# Nanobody designs against a DUF2513 domain-containing protein

The target, a DUF2513 domain-containing protein from Hyphomicrobiales: MKRDMDLVRDVLLALEDVPAHFGAPVKLTIGQAPLAFADRPNGDVAYHIRIMTQGDLISMGGISEDGITIERYHGFRWLGHEFLDDVRDPKAWSAAKDGAKKVGSGSLGFIWEVAKSLGKYELGKRLGIPLS

The starting nanobody, numbered sequentially along its chain: QVQLQESGGGLVQAGGSLRLSCAASGRTDSLEAMGWFRQAPGKEREFVAAVGWRDGSTYNADSVKGRFTISRDNAKNTVSLQMNSLKPEDTAVYYCAAFEGGIIGEKYVDYWGQGTQVTVSS

Modelled complex:
Amino acid sequence: MKRDMDLVRDVLLALEDVPAHFGAPVKLTIGQAPLAFADRPNGDVAYHIRIMTQGDLISMGGISEDGITIERYHGFRWLGHEFLDDVRDPKAWSAAKDGAKKVGSGSLGFIWEVAKSLGKYELGKRLGIPLS
Amino acid sequence: QVQLQESGGGLVQAGGSLRLSCAASGRTDSLEAMGWFRQAPGKEREFVAAVGWRDGSTYNADSVKGRFTISRDNAKNTVSLQMNSLKPEDTAVYYCAAFEGGIIGEKYVDYWGQGTQVTVSS
């Protein structure tokens, strides 16, 4: 299954406000709020949540054998916060994807670096100072 | 930029059926999903059902699963909610909702209708 970076971002956005941590895990069900996504089969969402966990964006105990239940969601990892802070803005996200498409890359790391660079440029413009 | 108009609400006896409709007008080509929320007196607004704009996948709250069916008419930019086996607990104001993003949740609703009252008498 191909990695869909729009779904990765949407999952982070949907989970950001869930009050979970290792001492107070939360039960989630794929296909129900907060994990309901337009035109996304539950299998696609489950796959992305697994690889996002493997990539240290989020933490969980796993997906149950029914393929949709997460008995213990533990919250964001630090990397998940950093990524979302850089790509939360829809204009920044769109520009990062467009930049990645021009060079033929769909990797998370490359899209993320483009988003960081655009953020620095825009911040420098607003503040009237060069940022590097 | 998108306006939503609900219709079809009213009074019905328990066990009965109603069909709600919501017509979207304006800049509807940006929509990713449409759906329904409801709010009973003294309660928080809750999700009922939604349908994806591209592949037509549907999402239902557990409380209405098997009783309510959401459907979409692409040619008319309209979503409908067929409500069967209605219970007094289904009494609420039903709000049409439209999403420009893919996340189905109240926080991510971009446009709301004015709401239509559904009353289920015992």

All structures and outcomes here are computed, with changes in binding judged by a score of the predicted interface rather than by experiment.

## Design 1

The template, meaning the best design so far, is initially the starting nanobody. How does it respond to p.Ile103Tyr, which replaces a CDR3 residue packed against the target's Asp10, Leu13 and Phe37?

The design is far inferior by the score, and the template stays. No reliable binding pose emerges, perhaps because tyrosine's long, rigid ring cannot fit where the compact isoleucine sits.

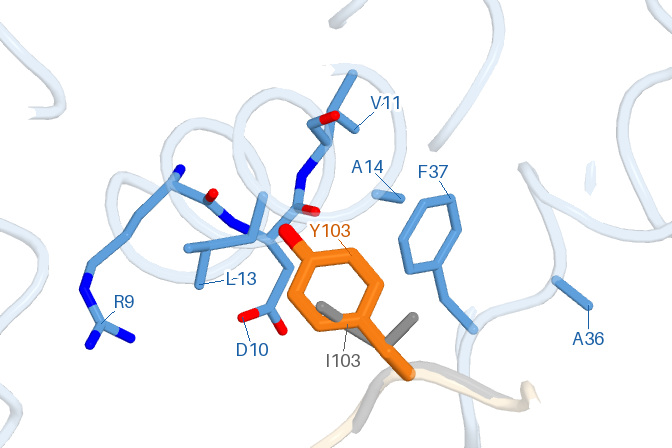
p.Ile103Tyr laid onto the template's pose near target Asp10, Leu13 and Phe37, with the old side chain gray, the new one orange and target residues blue. Each close-up shows one of several predicted models, with close polar atoms joined by dashes; the text counts only contacts that most of the models share.

## Design 2

In CDR2, Tyr59 hydrogen-bonds to the target's backbone at Phe37, Asp39 and Arg40 and rests on its Ala38. In CDR3, Gly102 makes a backbone-to-backbone hydrogen bond with that alanine. What follows from p.Tyr59Phe/p.Gly102Met?

By the score the pair is inferior, and neither replacement is kept. The nanobody cannot be placed with confidence. Phenylalanine retains the ring's bulk without its hydrogen-bonding hydroxyl, while methionine adds bulk where there was none; either could be responsible.

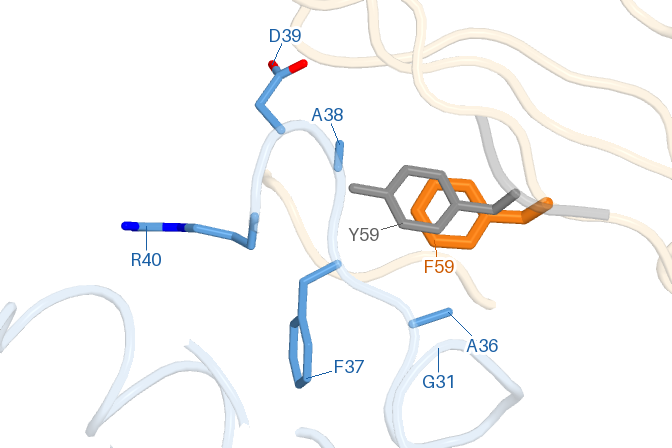
p.Tyr59Phe beside target Phe37, Ala38, Asp39 and Arg40.

## Design 3

What happens with p.Trp53Leu, at a CDR2 position that only grazes the target's Asp39?

The score is essentially unchanged, so the template keeps tryptophan. Leucine brushes Asp39 just as lightly, suggesting that the large ring contributes little here.

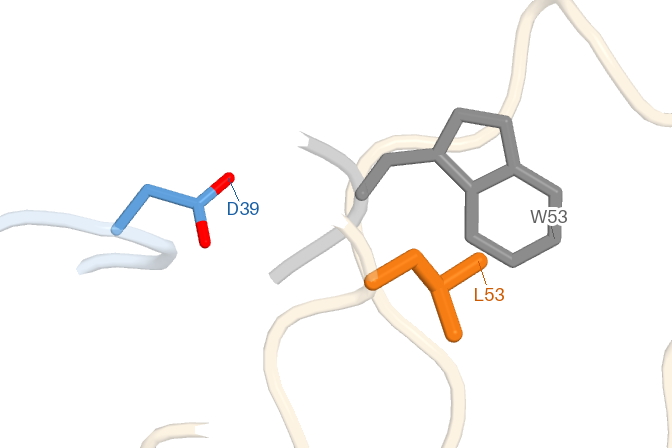
p.Trp53Leu near target Asp39.

## Design 4

The nanobody's Tyr59 still bonds to the target's backbone at Phe37, Asp39 and Arg40 and packs against Ala38. How does p.Tyr59Leu fare?

This design is superior by the score and becomes the template. Leucine gives up those bonds and packs against the target's Ala36. The backbones of the nanobody's Gly56 and Ser57 now hydrogen-bond to target Asp39, and its Glu32 no longer sits near that like charge, although its Arg54 approaches target Arg40. Removing the ring may let CDR2 settle more closely around the aspartate.

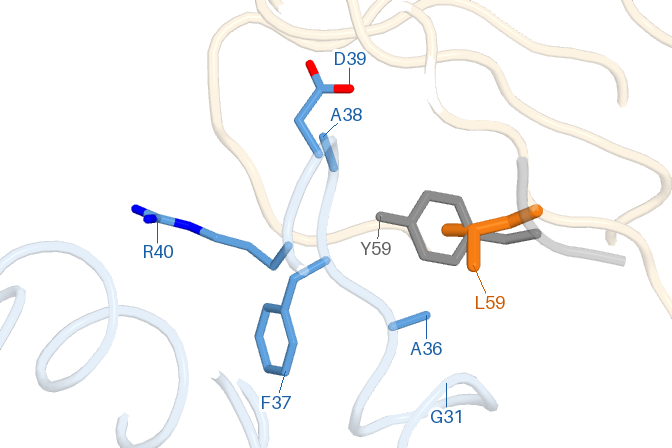
p.Tyr59Leu beside target Ala36, Phe37, Asp39 and Arg40.

## Design 5

Gly102 in CDR3 pairs its backbone with that of the target's Ala38. What is the effect of p.Gly102Val?

The score falls sharply, making the design far inferior, and glycine stays. The prediction finds no dependable pose. Valine branches right beside the main chain, which may crowd the backbone pairing.

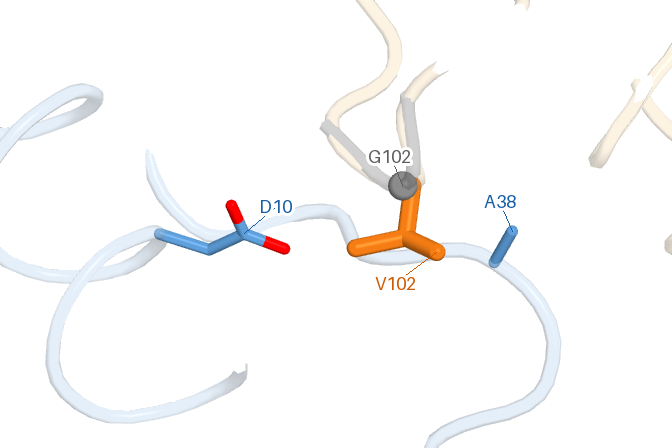
p.Gly102Val laid onto the template's pose near target Asp10 and Ala38.

## Design 6

How does the template respond to p.Lys107Leu, where the CDR3 lysine forms a salt bridge with the target's Asp17?

This replacement is far inferior by the score and is dropped. No convincing complex is predicted. Leucine cannot pair with a carboxylate, so the result suggests that the charge pair helps anchor CDR3.

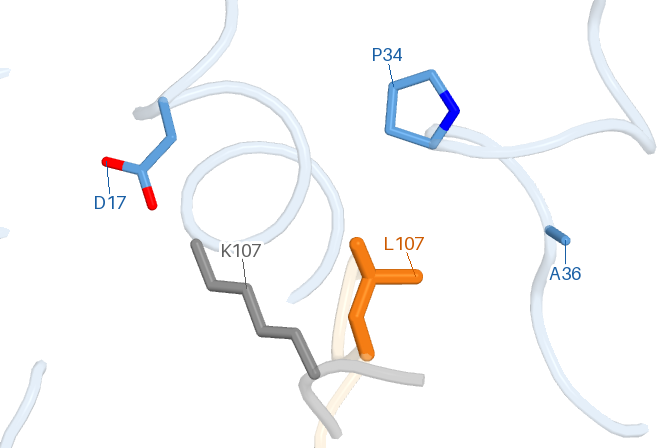
p.Lys107Leu laid onto the template's pose near target Asp17, Pro34 and Ala36.

## Design 7

Gly52 in CDR2 makes only faint contact with the target's Ala38 and Asp39. What does p.Gly52His bring?

It brings a far inferior score, and the template stands. The nanobody's placement becomes uncertain. Glycine's faint contact may reflect a close approach that leaves no room for a ring.

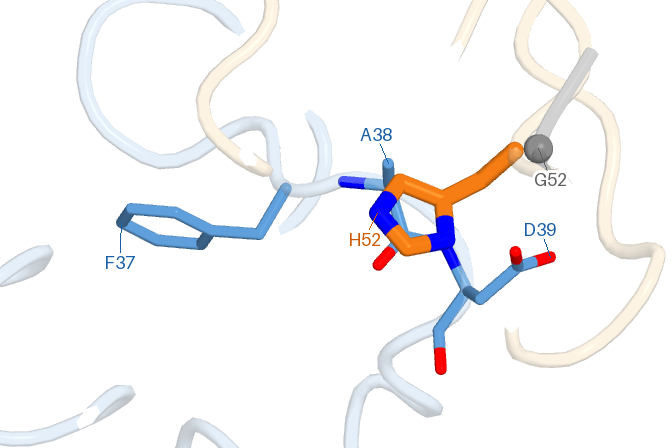
p.Gly52His laid onto the template's pose near target Phe37, Ala38 and Asp39.

## Design 8

The template's Leu59 lies against the target's Ala36. How does p.Leu59Asn, similar in size but polar, compare?

Asparagine is inferior by the score, so leucine remains. The new side chain hydrogen-bonds to the backbone of the target's Gly31 but loses the Ala36 packing. An exposed hydrogen bond competes with water and probably repays less than the nonpolar contact did.

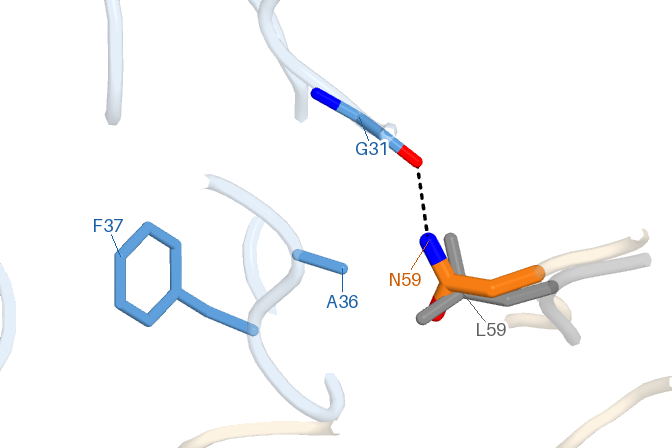
p.Leu59Asn beside target Gly31, Ala36 and Phe37.

## Design 9

What comes of p.Gly52Leu, which puts an aliphatic side chain where CDR2 skims the target's Ala38 and Asp39?

By the score, the design is far inferior and is set aside. Again no trustworthy pose appears. Since histidine and leucine differ chemically yet fare alike, lack of space is the likelier explanation.

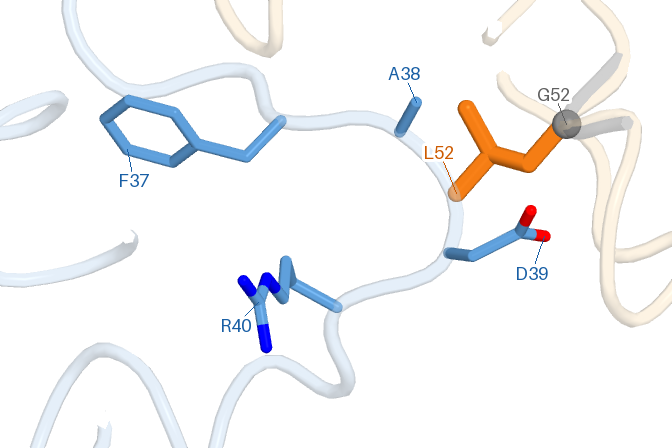
p.Gly52Leu laid onto the template's pose near target Ala38 and Asp39.

## Design 10

Gly105 in CDR3 has no consistent contact with the target. What does p.Gly105Leu do?

It yields a superior score and a new template. Leucine packs against the target's Ala14, Ala33 and Pro34, small nonpolar residues that suit an aliphatic partner. Covering this patch apparently outweighs two losses: the nanobody's Arg54 stops packing on target Asp39, and its Tyr108 no longer bonds to the backbone of target Leu13.

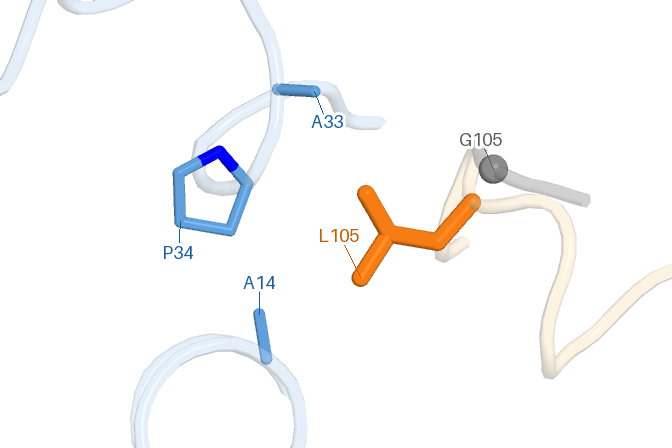
p.Gly105Leu beside target Ala14, Ala33 and Pro34.

## Design 11

In CDR3, Gly102 pairs backbones with the target's Ala38. Ile104 does the same with target Ala36 and packs against Ala36, Phe37 and Ala38. How does p.Gly102Lys/p.Ile104Leu turn out?

The pair is superior by the score, and both replacements enter the template. Leu104 preserves isoleucine's contacts, while Lys102 keeps the backbone bond and adds packing against target Ala38 and Arg40. In the nanobody's framework, Asn60 and Asp62 gain backbone hydrogen bonds to target Gln32, and Asp62 also packs against it. Unbranched lysine may fit where valine could not, but neither replacement can be credited alone.

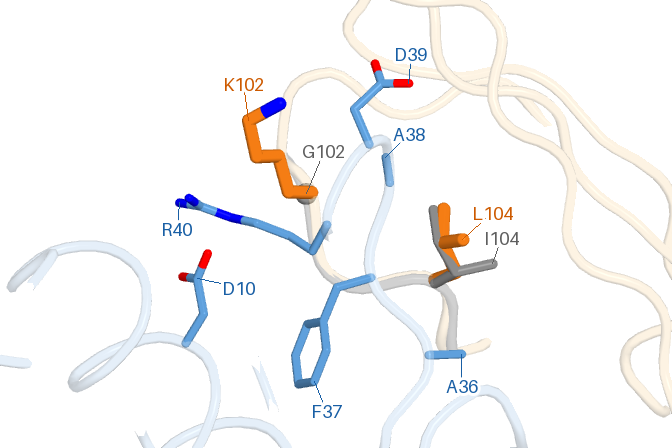
p.Gly102Lys/p.Ile104Leu along target Ala36, Phe37, Ala38 and Arg40.

## Design 12

With CDR3 now altered, Gly52 still only grazes the target's Ala38 and Asp39. What does p.Gly52His do in this template?

Once more it is far inferior by the score, and glycine is retained. This time histidine packs against Asp39, and the nanobody's Lys102 and Lys107 gain salt bridges to target Asp39 and Glu16, respectively. However, its Trp53, Arg54 and Asp55 lose their backbone bonds to Asp39. The ring seems to intrude where CDR2 cradles the aspartate.

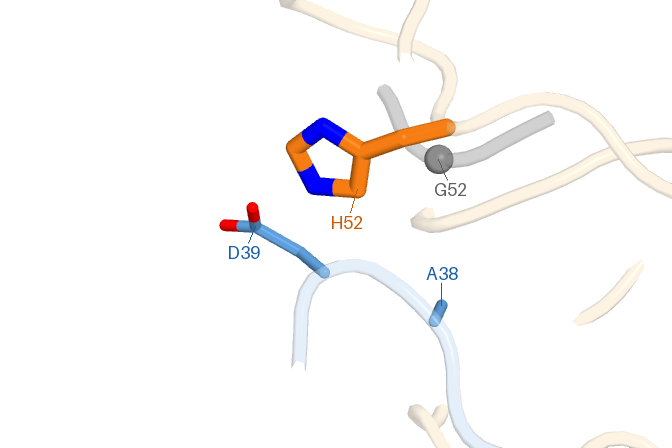
p.Gly52His beside target Ala38 and Asp39.

## Design 13

The backbone of Ser57 in CDR2 hydrogen-bonds to the target's Asp39, while Lys102 in CDR3 bonds to target Ala38 and packs against Ala38 and Arg40. What results from p.Ser57Tyr/p.Lys102Ile?

The score marks this design as far inferior, and it is discarded. Both backbone bonds survive. Tyr57 adds packing on target Asp39 and Pro41, and Ile102 trades Arg40 for Asp10 and Phe37. These contacts do not explain the drop. Isoleucine branches like valine, which makes it a suspect, but its effect is not isolated.

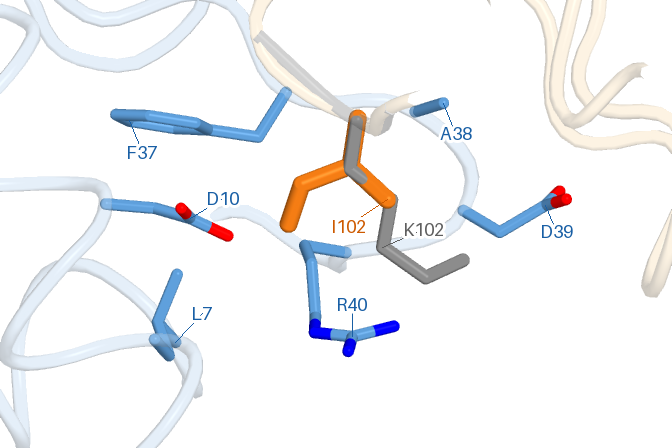
p.Lys102Ile beside target Asp10, Phe37, Ala38 and Arg40.

## Design 14

The nanobody's Ser57 bonds through its backbone to the target's Asp39, and its Leu105 covers target Ala14, Ala33 and Pro34. How does p.Ser57Arg/p.Leu105Phe compare?

An inferior score leaves the template as it is. Arg57 keeps the bond and packs against target Asp39 and Pro41, without forming a salt bridge. Phe105 loses Ala14 and only brushes Ala33 and Pro34. A flat ring may fit that patch poorly, though arginine could share the blame.

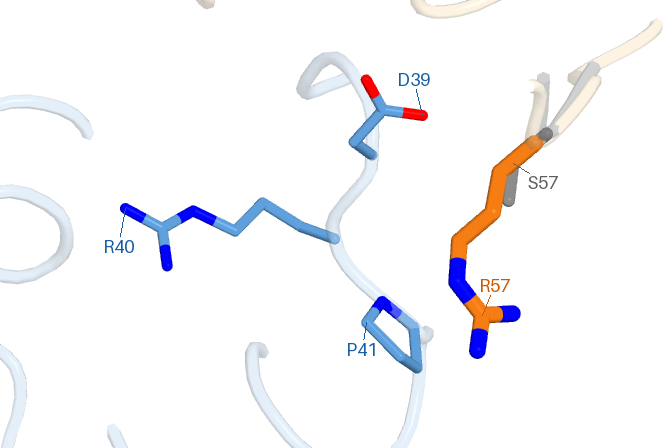
p.Ser57Arg beside target Asp39, Arg40 and Pro41.

## Design 15

Leu59 in CDR2 now packs against the target's Gly31 as well as Ala36. What is the effect of p.Leu59Ser?

Serine is inferior by the score and is not adopted. It makes no lasting contact, probably being too short to reach. The nanobody's Gly56 and Ser57 lose their backbone bonds to target Asp39, although Ser57 bonds to that residue's backbone instead, and its Glu32 again nears the like charge. Leucine may therefore help position CDR2.

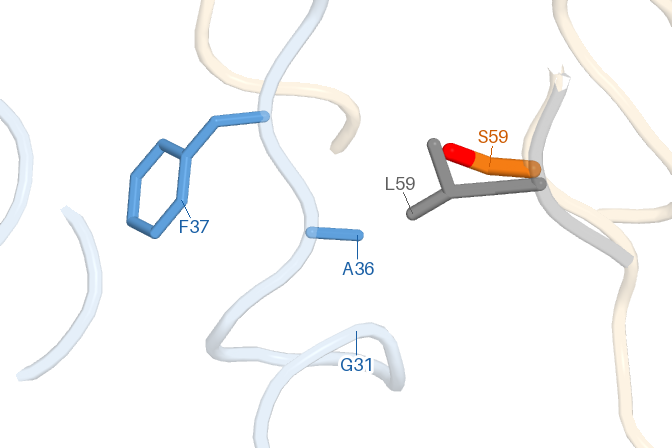
p.Leu59Ser near target Gly31, Ala36 and Phe37.

## Design 16

What happens with p.Ser57Trp alone, at the CDR2 serine whose backbone bonds to the target's Asp39?

The design is about level by the score, so serine stays. Tryptophan packs against target Ala38 and Asp39, while the backbone bonds to Asp39 from nanobody positions 53, 54, 55 and 57 disappear. The packing may offset that loss. It also suggests that lost bonds alone do not explain design 12.

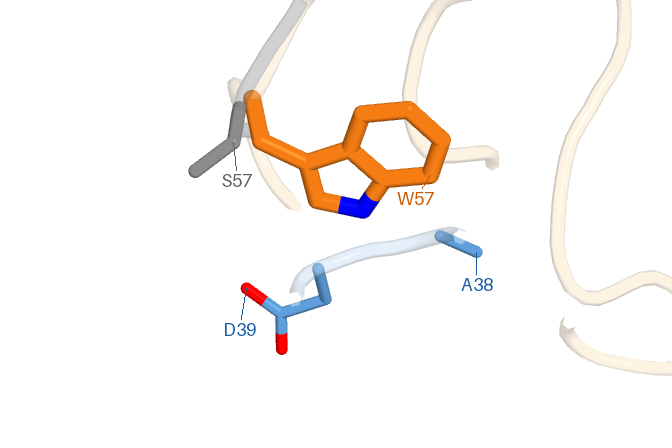
p.Ser57Trp beside target Ala38 and Asp39.

## Design 17

In CDR3, Lys102 bonds to the target's Ala38 and lies against Ala38 and Arg40, while Ile103 packs on target Asp10, Leu13 and Phe37. How does p.Lys102Asp/p.Ile103Tyr fare?

Far inferior by the score, the pair is not carried forward. No credible pose is found. Tyr103 had this effect alone in design 1 and may suffice here. Asp102 could also be repelled by the target's nearby aspartates, but that cannot be separated out.

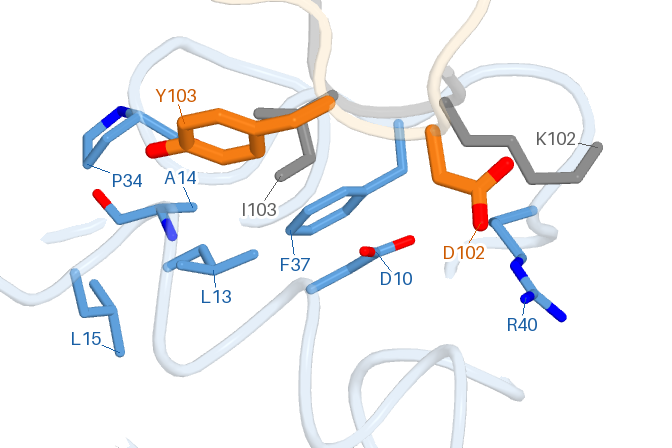
p.Lys102Asp/p.Ile103Tyr laid onto the template's pose near target Asp10, Leu13, Phe37 and Arg40.

## Design 18

The nanobody's Leu59 packs against the target's Gly31 and Ala36. Its Leu104 pairs backbones with target Ala36 and packs along Ala36, Phe37 and Ala38. What follows from p.Leu59Tyr/p.Leu104Tyr?

The outcome is far inferior by the score, and both leucines stay. Both tyrosines preserve the old contacts, Tyr59 adds bonds to the target's backbone at Gly31 and Gln32, and the nanobody's Lys102 gains a salt bridge to target Asp39. Yet the nanobody's Trp53, Arg54 and Asp55 lose their backbone bonds to that aspartate, and its Glu32 moves close to it. The rings may shift the loops, though their separate effects are unknown.

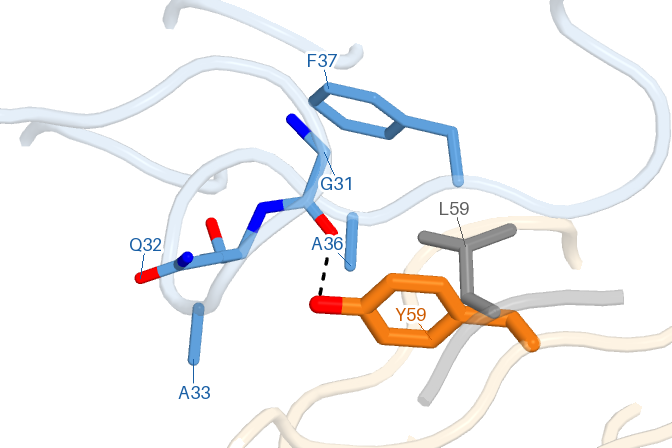
p.Leu59Tyr beside target Gly31, Gln32 and Ala36.

## The final template

The best overall is design 11, carrying p.Tyr59Leu/p.Gly102Lys/p.Ile104Leu/p.Gly105Leu. It is far superior to the starting nanobody by the score, and its interface is predicted with confidence.

Its sequence: QVQLQESGGGLVQAGGSLRLSCAASGRTDSLEAMGWFRQAPGKEREFVAAVGWRDGSTLNADSVKGRFTISRDNAKNTVSLQMNSLKPEDTAVYYCAAFEGKILLEKYVDYWGQGTQVTVSS

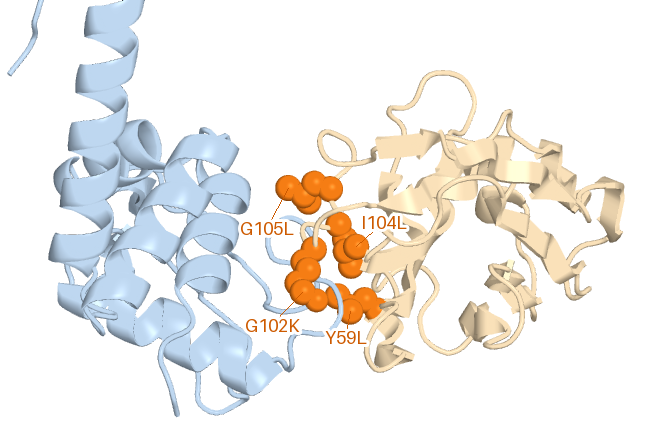
The whole final complex, with the target pale blue, the nanobody pale orange and the side chains that differ from the start as orange spheres.

## What this target wants from a binder

The predictions favor a CDR3 that pairs its backbone, at positions 102 and 104, with the target's Ala38 and Ala36, and presents moderately sized aliphatic side chains. Ile103 meets target Asp10, Leu13 and Phe37, Leu104 lies along target Ala36 to Ala38, and Leu105 covers target Ala14, Ala33 and Pro34. Lysine at 102 is favored together with Leu104, and position 107 appears to need a positive charge facing target Asp17.

In CDR2, the predictions favor glycine at 52 and leucine at 59, the latter against target Gly31 and Ala36. The backbone of nanobody residues 53 to 57 surrounds target Asp39, with some freedom in the side chains at 53 and 57. The framework's Asn60 and Asp62 hold target Gln32.

The predictions argue against bulk at nanobody position 52, valine and possibly isoleucine at 102, tyrosine at 103, leucine at 107, and asparagine, serine or tyrosine at 59. Aromatic rings at 104 and 105 are doubtful, having appeared only in inferior pairs. Here, well-fitting nonpolar side chains tend to do more for predicted binding than extra hydrogen bonds or salt bridges that come with a disturbed loop.